# Swapping side chains on a minibinder for a Bacillales integrase

The target, an integrase from Bacillales or one domain of it: MVSISASGKDKENEGLTIVDALETVYQQMRISGNRPRTIESYKYIFNQFVDMTVLKYVEEITVDSIYHYLDALKVSASTKLIRLKSIKAVLSKFFDNGWIKEKFWNNIHIKIDKEVKKGTKESDIEKLLAVIDQSTFIGFRDAAAIRLMYTTGIRIRTLGELRERHIDFENLHLNLDGSTLKNHKYLKLPIDEEVAAILTLLIKLNEGIRNHYGTGNKNVFITQNGLPMNSSKSSNCAISKQLNKYSKRFNLKNINAHAIRRGYAKNLLEKGASVALISKALGHSDLAVTTQYLDLDVEEVATDLRNYL

The starting minibinder: QSERERERRRQEFAAEIRKFVREAADEVEEVVKAMFRPRDDGDDDSADEAFKFLAPKLEKVLKTIREQRRAMRAE

Predicted starting complex, target first:
Amino acid sequence: MVSISASGKDKENEGLTIVDALETVYQQMRISGNRPRTIESYKYIFNQFVDMTVLKYVEEITVDSIYHYLDALKVSASTKLIRLKSIKAVLSKFFDNGWIKEKFWNNIHIKIDKEVKKGTKESDIEKLLAVIDQSTFIGFRDAAAIRLMYTTGIRIRTLGELRERHIDFENLHLNLDGSTLKNHKYLKLPIDEEVAAILTLLIKLNEGIRNHYGTGNKNVFITQNGLPMNSSKSSNCAISKQLNKYSKRFNLKNINAHAIRRGYAKNLLEKGASVALISKALGHSDLAVTTQYLDLDVEEVATDLRNYL
Amino acid sequence: QSERERERRRQEFAAEIRKFVREAADEVEEVVKAMFRPRDDGDDDSADEAFKFLAPKLEKVLKTIREQRRAMRAE
């Protein structure tokens, strides 16, 4: 075995080590407020990448090294995609620090087999609404929540935080402000007369429930005991749990908050809404998030483009 | 001009629906006051019974609105 440490090769490779670069990036992420779990996840994945490719210096990272890592992994397609995104995020930090001059990883488009997550179809929503026992408070409330989510695309967290002041019954809008939205953006979402009527009636029923249990709040969606849905720090509100229960009880596919929101977006697209409009309706700051949501297919794109010949 | 007239008709229809819904909501409120008492029996049955009484009325209101919307779209 030839001693490499005794040669001038070490002097020729005095560039920034990956270990030193990572330490700086992880400190930057901690200072900028990233959660420890997020940092540990990036750390685990990037260390695995380095170990599997036997890299030492930042300058050694190439398109080929990333492909070799991904090809060597014996994991699902969606896991490969998650790990690639994590590696790209760290490399973007290397670029921001000036240690890499080109974003060569932006051109890496691994076509991995992945299941397309489908949005809830309108027919599935109607099936769900037909089987819910709306002769109970819980059933009426849940039907209202489902119809609101499917017609406005709001997130389940926003639904749980929705207050009476957010509804403009005169102009038929939800007026969502920074108290209910990420990134302190304002969002105005139209509602139809049926949804507005449901919400009006629900608000009056809520007064009865709250009076019965002696509670006070202005939430549109409350528990059967008159309390806000987001009164705990749990990420799961009661509506999310009810959706899972209905899905299992009635053997309904794609009945969850994320699928309903995807269904809203896909329904708008089918009705001719632009991707830009859909992106605004969903509150996305990046069109790429919306295009991923819409799951645009190469064959579908080619078919659509043929209509313009 | 025809777009301005369609918008006026839609706004007028929406206002009529809001009035209809407000009147229904007032009726719901009166039933709620009469049937949902401050908890004095320690049981949720009275709230469920009150809602079973209200449920057909709510369904009728929503069906009426749905039918009127469909009729307006056909115009």
């Amino acid at each position: 075995m030839v001693s490499i440490s005794a040669s001038g090769k070490d002097k020729e490779n005095e560039g920034l080590t990956i270990v030193d670069a990572l330490e700086t990036v992880y400190q930057q992420m901690r200072i900028s407020g990233n959660r420890p779990r997020t940092i540990e996840s990036y750390k685990y994945i990037f260390n695995q990448f380095v170990d599997m490719t036997v890299l030492k210096y930042v300058e050694e990272i190439t398109v080929d090294s990333i492909y070799h890592y991904l090809d060597a992994l014996k994991v699902s397609a969606s896991t490969k995609l998650i790990r690639l995104k994590s590696i790209k995020a760290v490399l973007s930090k290397f670029f921001d620090n000036g240690w890499i001059k080109e974003k060569f990883w932006n051109n890496i488009h691994i076509k991995i087999d992945k299941e397309v997550k489908k949005g809830t179809k309108e027919s599935d929503i109607e099936k769900l609404l037909a089987v819910i026992d709306q002769s109970t408070f819980i059933g009426f409330r849940d039907a209202a929540a489902i119809r609101l989510m499917y017609t406005t695309g709001i997130r389940i967290r926003t639904l749980g935080e929705l207050r009476e002041r957010h509804i403009d019954f005169e102009n038929l809008h939800l007026n969502l402000d920074g108290s209910t939205l990420k990134n302190h953006k304002y969002l105005k979402l139209p509602i139809d007369e049926e949804v507005a009527a449901i919400l009006t009636l629900l608000i009056k029923l809520n007064e009865g429930i709250r009076n019965h249990y002696g509670t006070g709040n202005k939430n549109v969606f409350i528990t059967q005991n008159g309390l806000p849905m987001n009164s705990s720090k749990s990420s799961n509100c009661a509506i999310s749990k009810q959706l899972n229960k209905y899905s299992k009880r009635f053997n309904l596919k794609n009945i969850n908050a994320h699928a309903i929101r995807r269904g809203y977006a896909k329904n708008l697209l089918e009705k001719g809404a632009s991707v830009a409009l859909i992106s605004k309706a969903l509150g996305h700051s990046d069109l790429a998030v919306t295009t991923q949501y819409l799951d645009l297919d190469v064959e579908e794109v080619a078919t659509d483009l043929r209509n313009y010949l | 001009q025809s777009e301005r007239e369609r918008e006026r008709r839609r706004q007028e229809f929406a206002a009529e629906i809001r009035k209809f819904v407000r009147e229904a909501a007032d009726e719901v409120e009166e039933v709620v006051k009469a049937m949902f008492r401050p908890r004095d029996d320690g049981d949720d049955d009275s709230a469920d019974e009150a809602f079973k009484f209200l449920a057909p009325k709510l369904e009728k209101v929503l069906k009426t609105i749905r039918e009127q919307r469909r009729a307006m779209r056909a115009e």

The binder began with two helices laid against a largely helical site. Target residues F137, F140, I198, L201, L205 and I209 formed a nonpolar surface, with the acidic D192, E193 and E194 at one end and H212 and Y213 at the other. The binder has 75 residues, so all higher residue numbers below belong to the target.

Every structure and binding effect here was predicted by computation, not measured. Each round was built on, and compared with, the current lead, meaning the best design up to that point.

## Round 1: A25->K and A55->Q

A25, in the binder's first helix, rested against target K204, and A55, in the second, against S135. Replacing them with lysine and glutamine was predicted to weaken binding, so neither was kept. The variant could not be placed reliably on the target. Repulsion between K25 and K204 is plausible, but the two swaps were not separated.

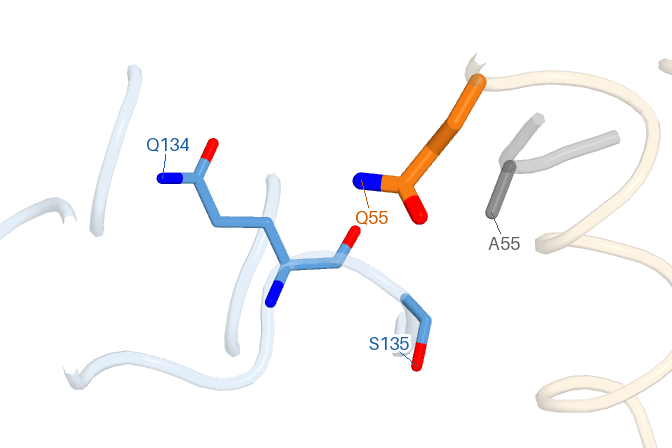
A55->Q beside target Q134 and S135, with the old side chain in gray, the new one in orange and target residues in blue. Only one of the repeated predictions is pictured each time, with dashes for its possible hydrogen bonds; the text follows the consensus of the predictions, so the two can differ.

## Round 2: I17->Y and R66->E

I17 touched target E193, while R66 formed a salt bridge with E194. With tyrosine and glutamate in their places, predicted affinity was about level, and the lead stood. Y17 still met E193, but E66 only grazed R147. Gains elsewhere, including a backbone hydrogen bond between binder F36 and target N211, may have offset the lost bridge.

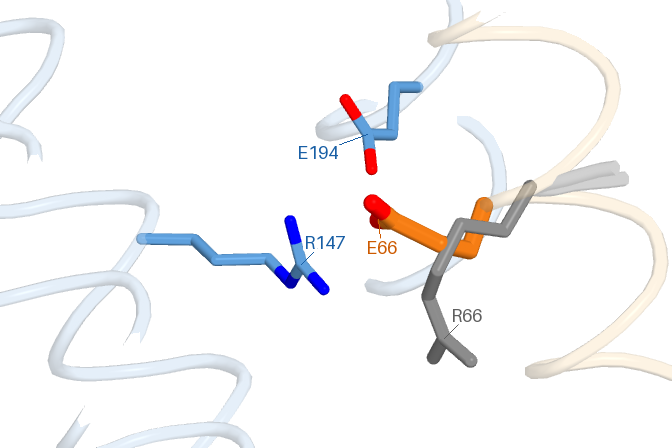
R66->E near target R147 and E194, with the old binder superimposed on the new pose.

## Round 3: A55->L

A55, whose only partner was target S135, now became leucine. Predicted affinity rose, making this the current lead. L55 kept S135 and also reached F140, so the longer nonpolar side chain probably covered an aromatic surface that alanine could not. The binder shifted too: its V31 met L205 and its M35 met F137, while its E29 lost a salt bridge with K204.

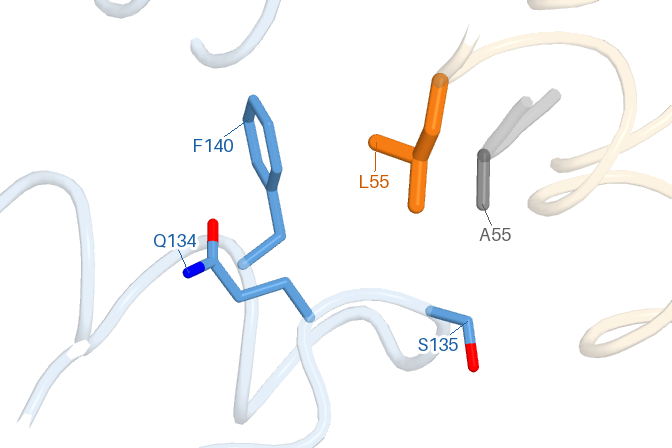
A55->L with target Q134, S135 and F140.

## Round 4: R9->F and F51->W

R9, early in the first helix, had no consistent partner. F51, in the second, lay against target S135, T136, F137, F140 and L205. Together the swaps were predicted to strengthen binding greatly, and both joined L55 in the lead.

F9 settled against E193. W51 retained all the phenylalanine's partners and added a hydrogen bond to the S135 backbone. Tryptophan offers a broad ring plus an NH donor, which seems well suited to a nonpolar patch edged by a loop. Either swap, or both, could account for the gain.

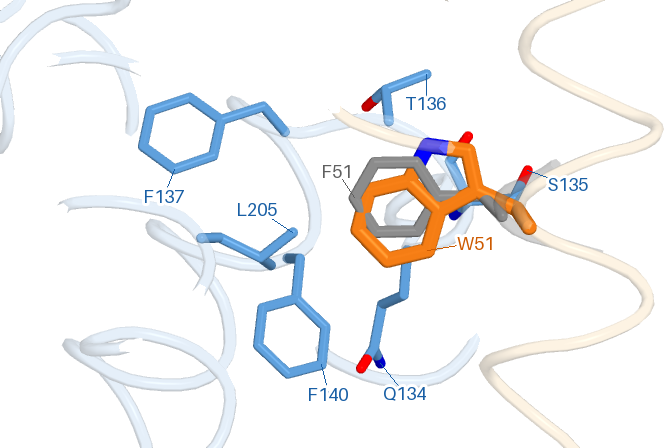
F51->W among target Q134, S135, T136, F137, F140 and L205.

## Round 5: D40->A and L58->K

D40 sat in the binder's loop without lasting target contact, whereas L58 leaned on F140 and L201. Predicted affinity fell sharply, and the pair was dropped. A40 found no partner. K58 kept leucine's neighbors and hydrogen-bonded to Q134, but placing a charge in such greasy surroundings probably cost more than that bond returned.

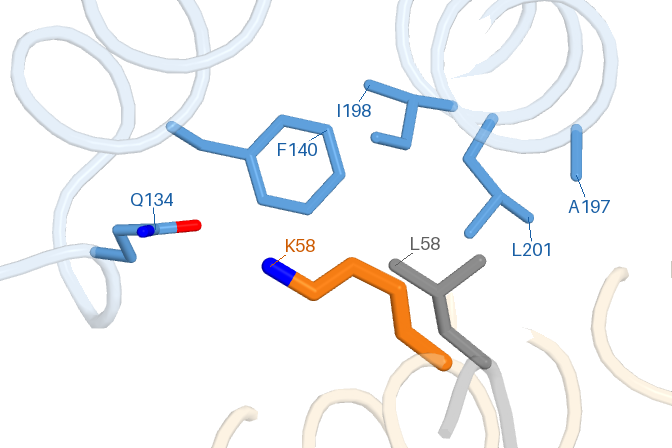
L58->K with target Q134, F140, A197, I198 and L201.

## Round 6: A14->R and V31->L

In the first helix, A14 made no regular contact and V31 touched target L205. The combination was predicted to impair binding and was set aside. R14 formed a salt bridge and a backbone hydrogen bond with E170, and L31 stayed on L205. However, binder V28 lost L205 and L58 lost L201, suggesting that new polar contacts at the edge did not repay looser central packing.

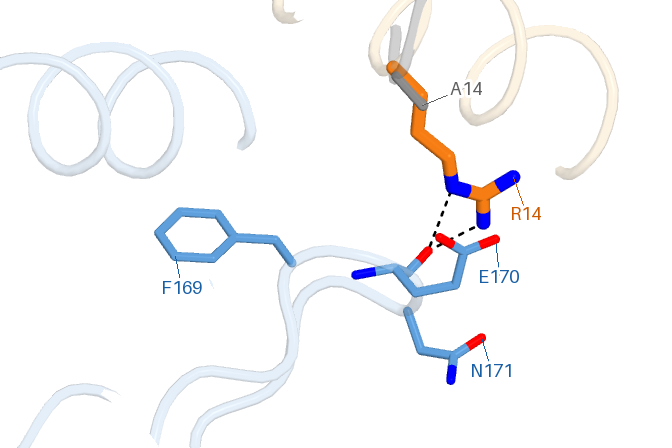
A14->R beside target F169, E170 and N171.

## Round 7: L58->K

Here L58, the neighbor of target F140 and L201, became lysine with D40 left intact. Again predicted affinity fell steeply, and leucine stayed. K58 made the same hydrogen bond to Q134. This swap was therefore enough to explain the loss in round 5, most likely because a charged group became partly buried.

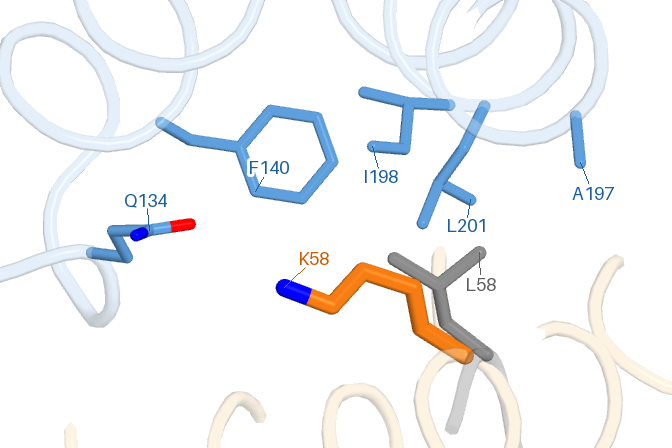
The lone L58->K swap amid target Q134, F140, A197, I198 and L201.

## Round 8: E29->G

E29, in the first helix, had no persistent target contact in the current lead. Glycine there was predicted to weaken binding severely and was rejected. No dependable bound arrangement emerged. Lost contacts do not explain this, but glycine favors flexibility and may have destabilized the helix.

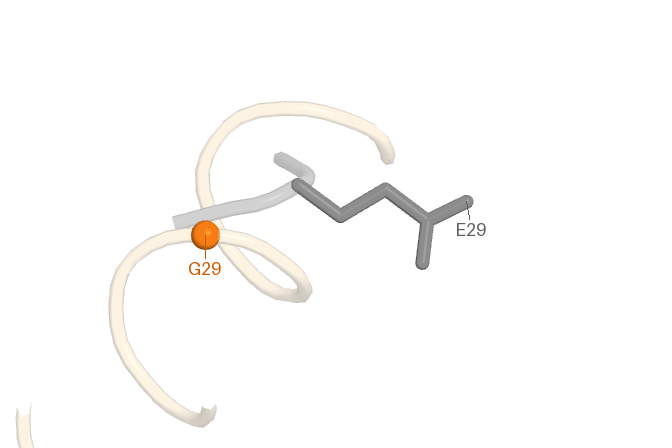
E29->G, with the variant overlaid on the earlier design's pose and no target residue near enough to draw.

## Round 9: D45->A and L54->I

Both positions lay in the second helix, where D45 had no stable partner and L54 touched target L201. A large fall in predicted affinity left the lead unchanged. A45 made no steady contact, I54 merely brushed L205, and the binder moved, separating its F9 from E193 and its F13 from L172. Isoleucine branches closer to the backbone than leucine and may have fitted poorly, though D45 might also have helped stabilize the start of the helix.

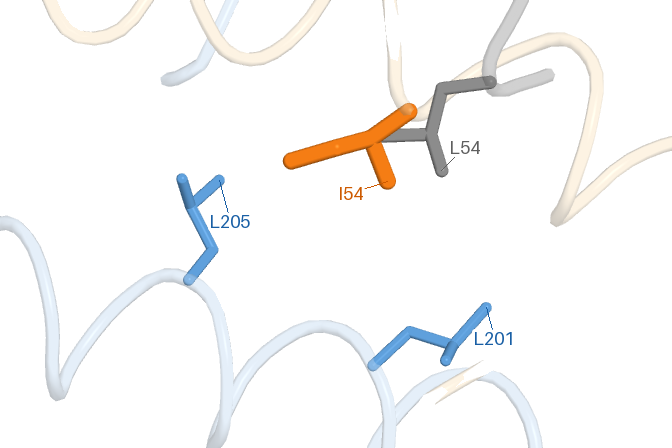
L54->I near target L201 and L205.

## Round 10: R18->K

R18, in the first helix, did not steadily engage the target. Lysine left predicted affinity essentially unchanged and was not adopted. K18 also lacked a partner, and exchanging one positive side chain for another away from the interface presumably altered little.

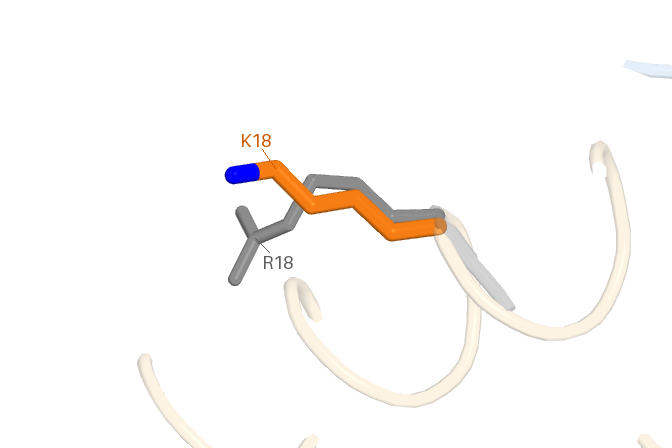
R18->K, with no target residue close enough to show.

## Round 11: F36->R and R69->M

F36 lay against target I209, H212 and Y213, while R69, at the opposite end of the interface, formed salt bridges with D192, E193 and E194. These swaps were predicted to impair binding heavily, and both were discarded. The complex could not be modeled with confidence. Removing an aromatic anchor and a complementary charge may both have mattered, but their shares are unknown.

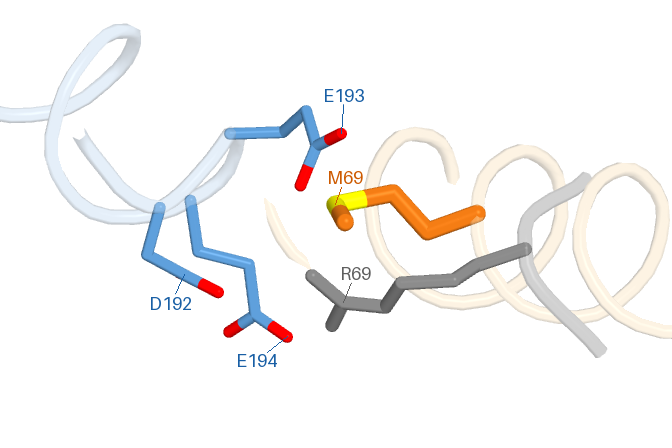
R69->M by target D192, E193 and E194, with the variant overlaid on the earlier design's pose.

## Round 12: V32->S

V32, in the first helix, sat against target G208. With serine, predicted affinity fell a long way, so valine remained. The variant had no trustworthy placement. Because glycine lacks a side chain, it leaves a shallow hollow on a helix, which valine probably filled better than a small polar residue could.

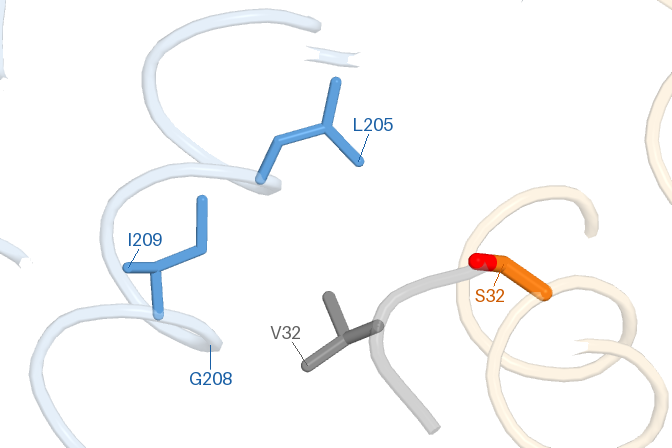
V32->S near target L205, G208 and I209, with the variant superimposed on the earlier design's pose.

## Round 13: F13->Y

F13 touched target L172, E193 and A196. Adding a hydroxyl made little difference to predicted affinity, and the lead kept phenylalanine. Y13 held L172 and E193 and hydrogen-bonded to the backbone of E193 and A197, but no longer rested on A196. The new bonds may simply have balanced the lost packing and the cost of stripping water from the hydroxyl.

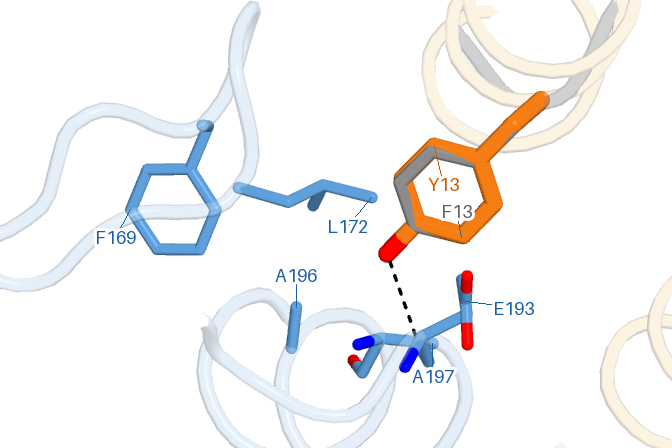
F13->Y with target F169, L172, E193, A196 and A197.

## Round 14: F20->W and V28->E

Along the first helix, F20 contacted target L201, and V28 contacted K204 and L205. The pair was predicted to weaken binding drastically and went no further. No convincing complex was obtained. Tryptophan may have crowded L201, or glutamate may have been ill suited to L205 despite the positive K204 nearby.

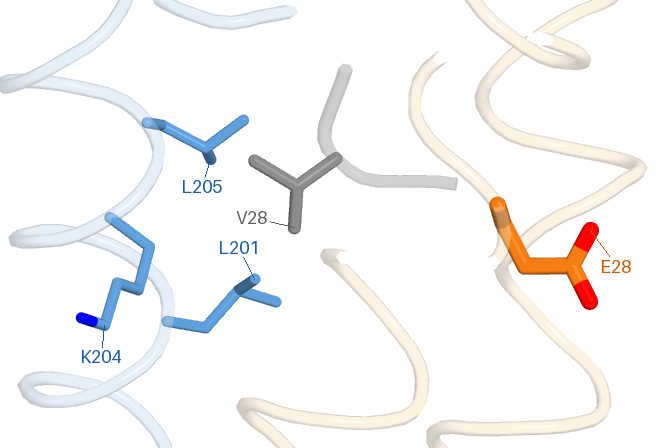
V28->E beside target L201, K204 and L205, with the variant overlaid on the earlier design's pose.

## Round 15: F9->Y and V32->G

F9 rested on target E193 and V32 on G208. Tyrosine and glycine brought a steep fall in predicted affinity, and neither was retained. The binder's position was uncertain. As with serine in round 12, losing valine's nonpolar bulk is a likely cause, but the effect of Y9 alone remained unknown.

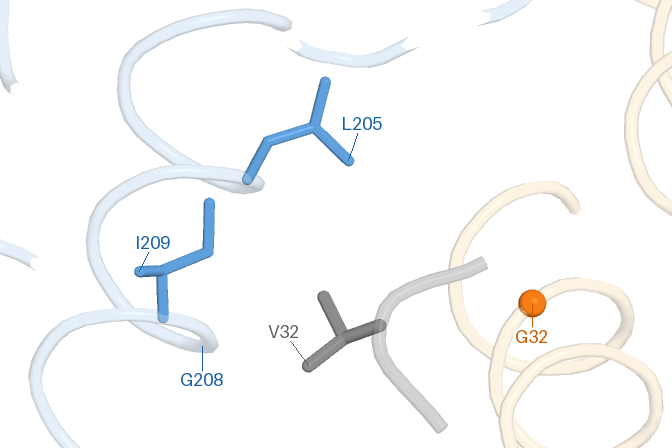
V32->G near target L205, G208 and I209, with the variant set on the earlier design's pose.

## Round 16: L62->Y

L62, in the second helix, touched target E194. Tyrosine was predicted to impair binding, so the lead held. Y62 kept E194 and both contacted and hydrogen-bonded to R147, but binder R66 lost its packing against E194. The larger ring may have disturbed its neighbor's fit.

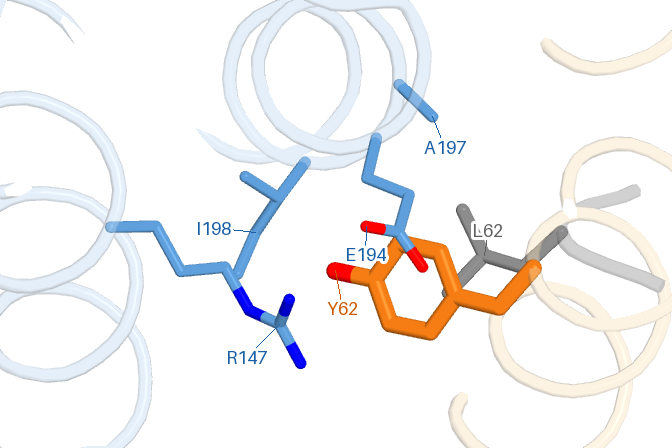
L62->Y with target R147, E194, A197 and I198.

## Round 17: V28->Q

V28, against target K204 and L205, became glutamine. Predicted affinity fell dramatically, and valine was kept. Once more, no reliable binding arrangement was found. Since this neutral replacement echoed the glutamate variant of round 14, length or polarity is a likelier problem here than charge alone.

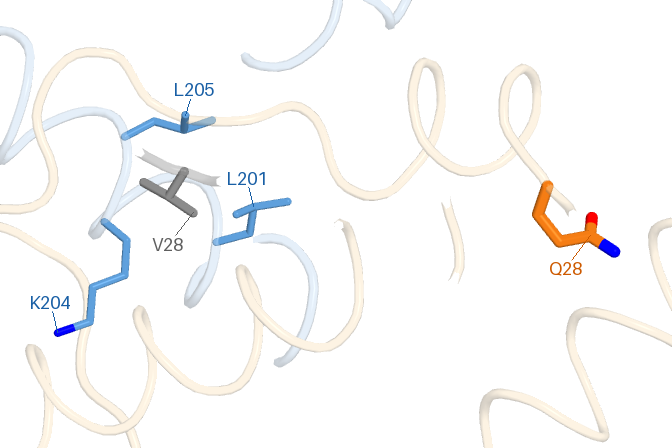
V28->Q by target L201, K204 and L205, with the variant superimposed on the earlier design's pose.

## The final design and what the target wants

The best design was the round 4 lead, carrying R9->F, F51->W and A55->L. Its interface was modeled confidently, and its predicted affinity was far above that of the start.

The final sequence: QSERERERFRQEFAAEIRKFVREAADEVEEVVKAMFRPRDDGDDDSADEAWKFLLPKLEKVLKTIREQRRAMRAE

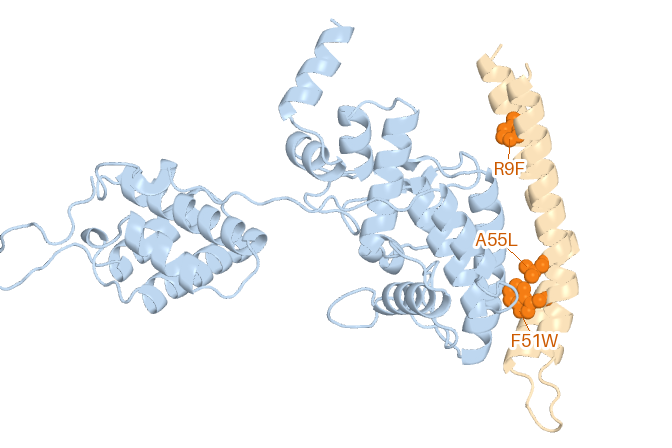
The whole final complex, with the target in pale blue, the binder in pale orange and the side chains changed from the start as orange spheres.

The predictions favor a continuous nonpolar face over target F137, F140, L201 and L205. Binder L55 and L58 have the clearest support, with F20, V31, M35 and L54 completing the surface. Compact valines suit position 28 against K204 and L205, and position 32 against G208. W51 by the S135 loop and F9 on E193 are favored as a pair.

Toward the ends, the preferred design keeps an aromatic residue at 13, leucine at 62, F36 against I209, H212 and Y213, and R66 and R69 facing the acidic patch. Support for F36 and R69 comes only from a joint swap, and R66 was replaced alongside I17 with little predicted change.

The predictions argue against charge at 58, polar side chains at 28 and 32, tyrosine at 62 and glycine within the first helix. An extra hydrogen bond or salt bridge is unlikely to help if it comes at the expense of nonpolar packing.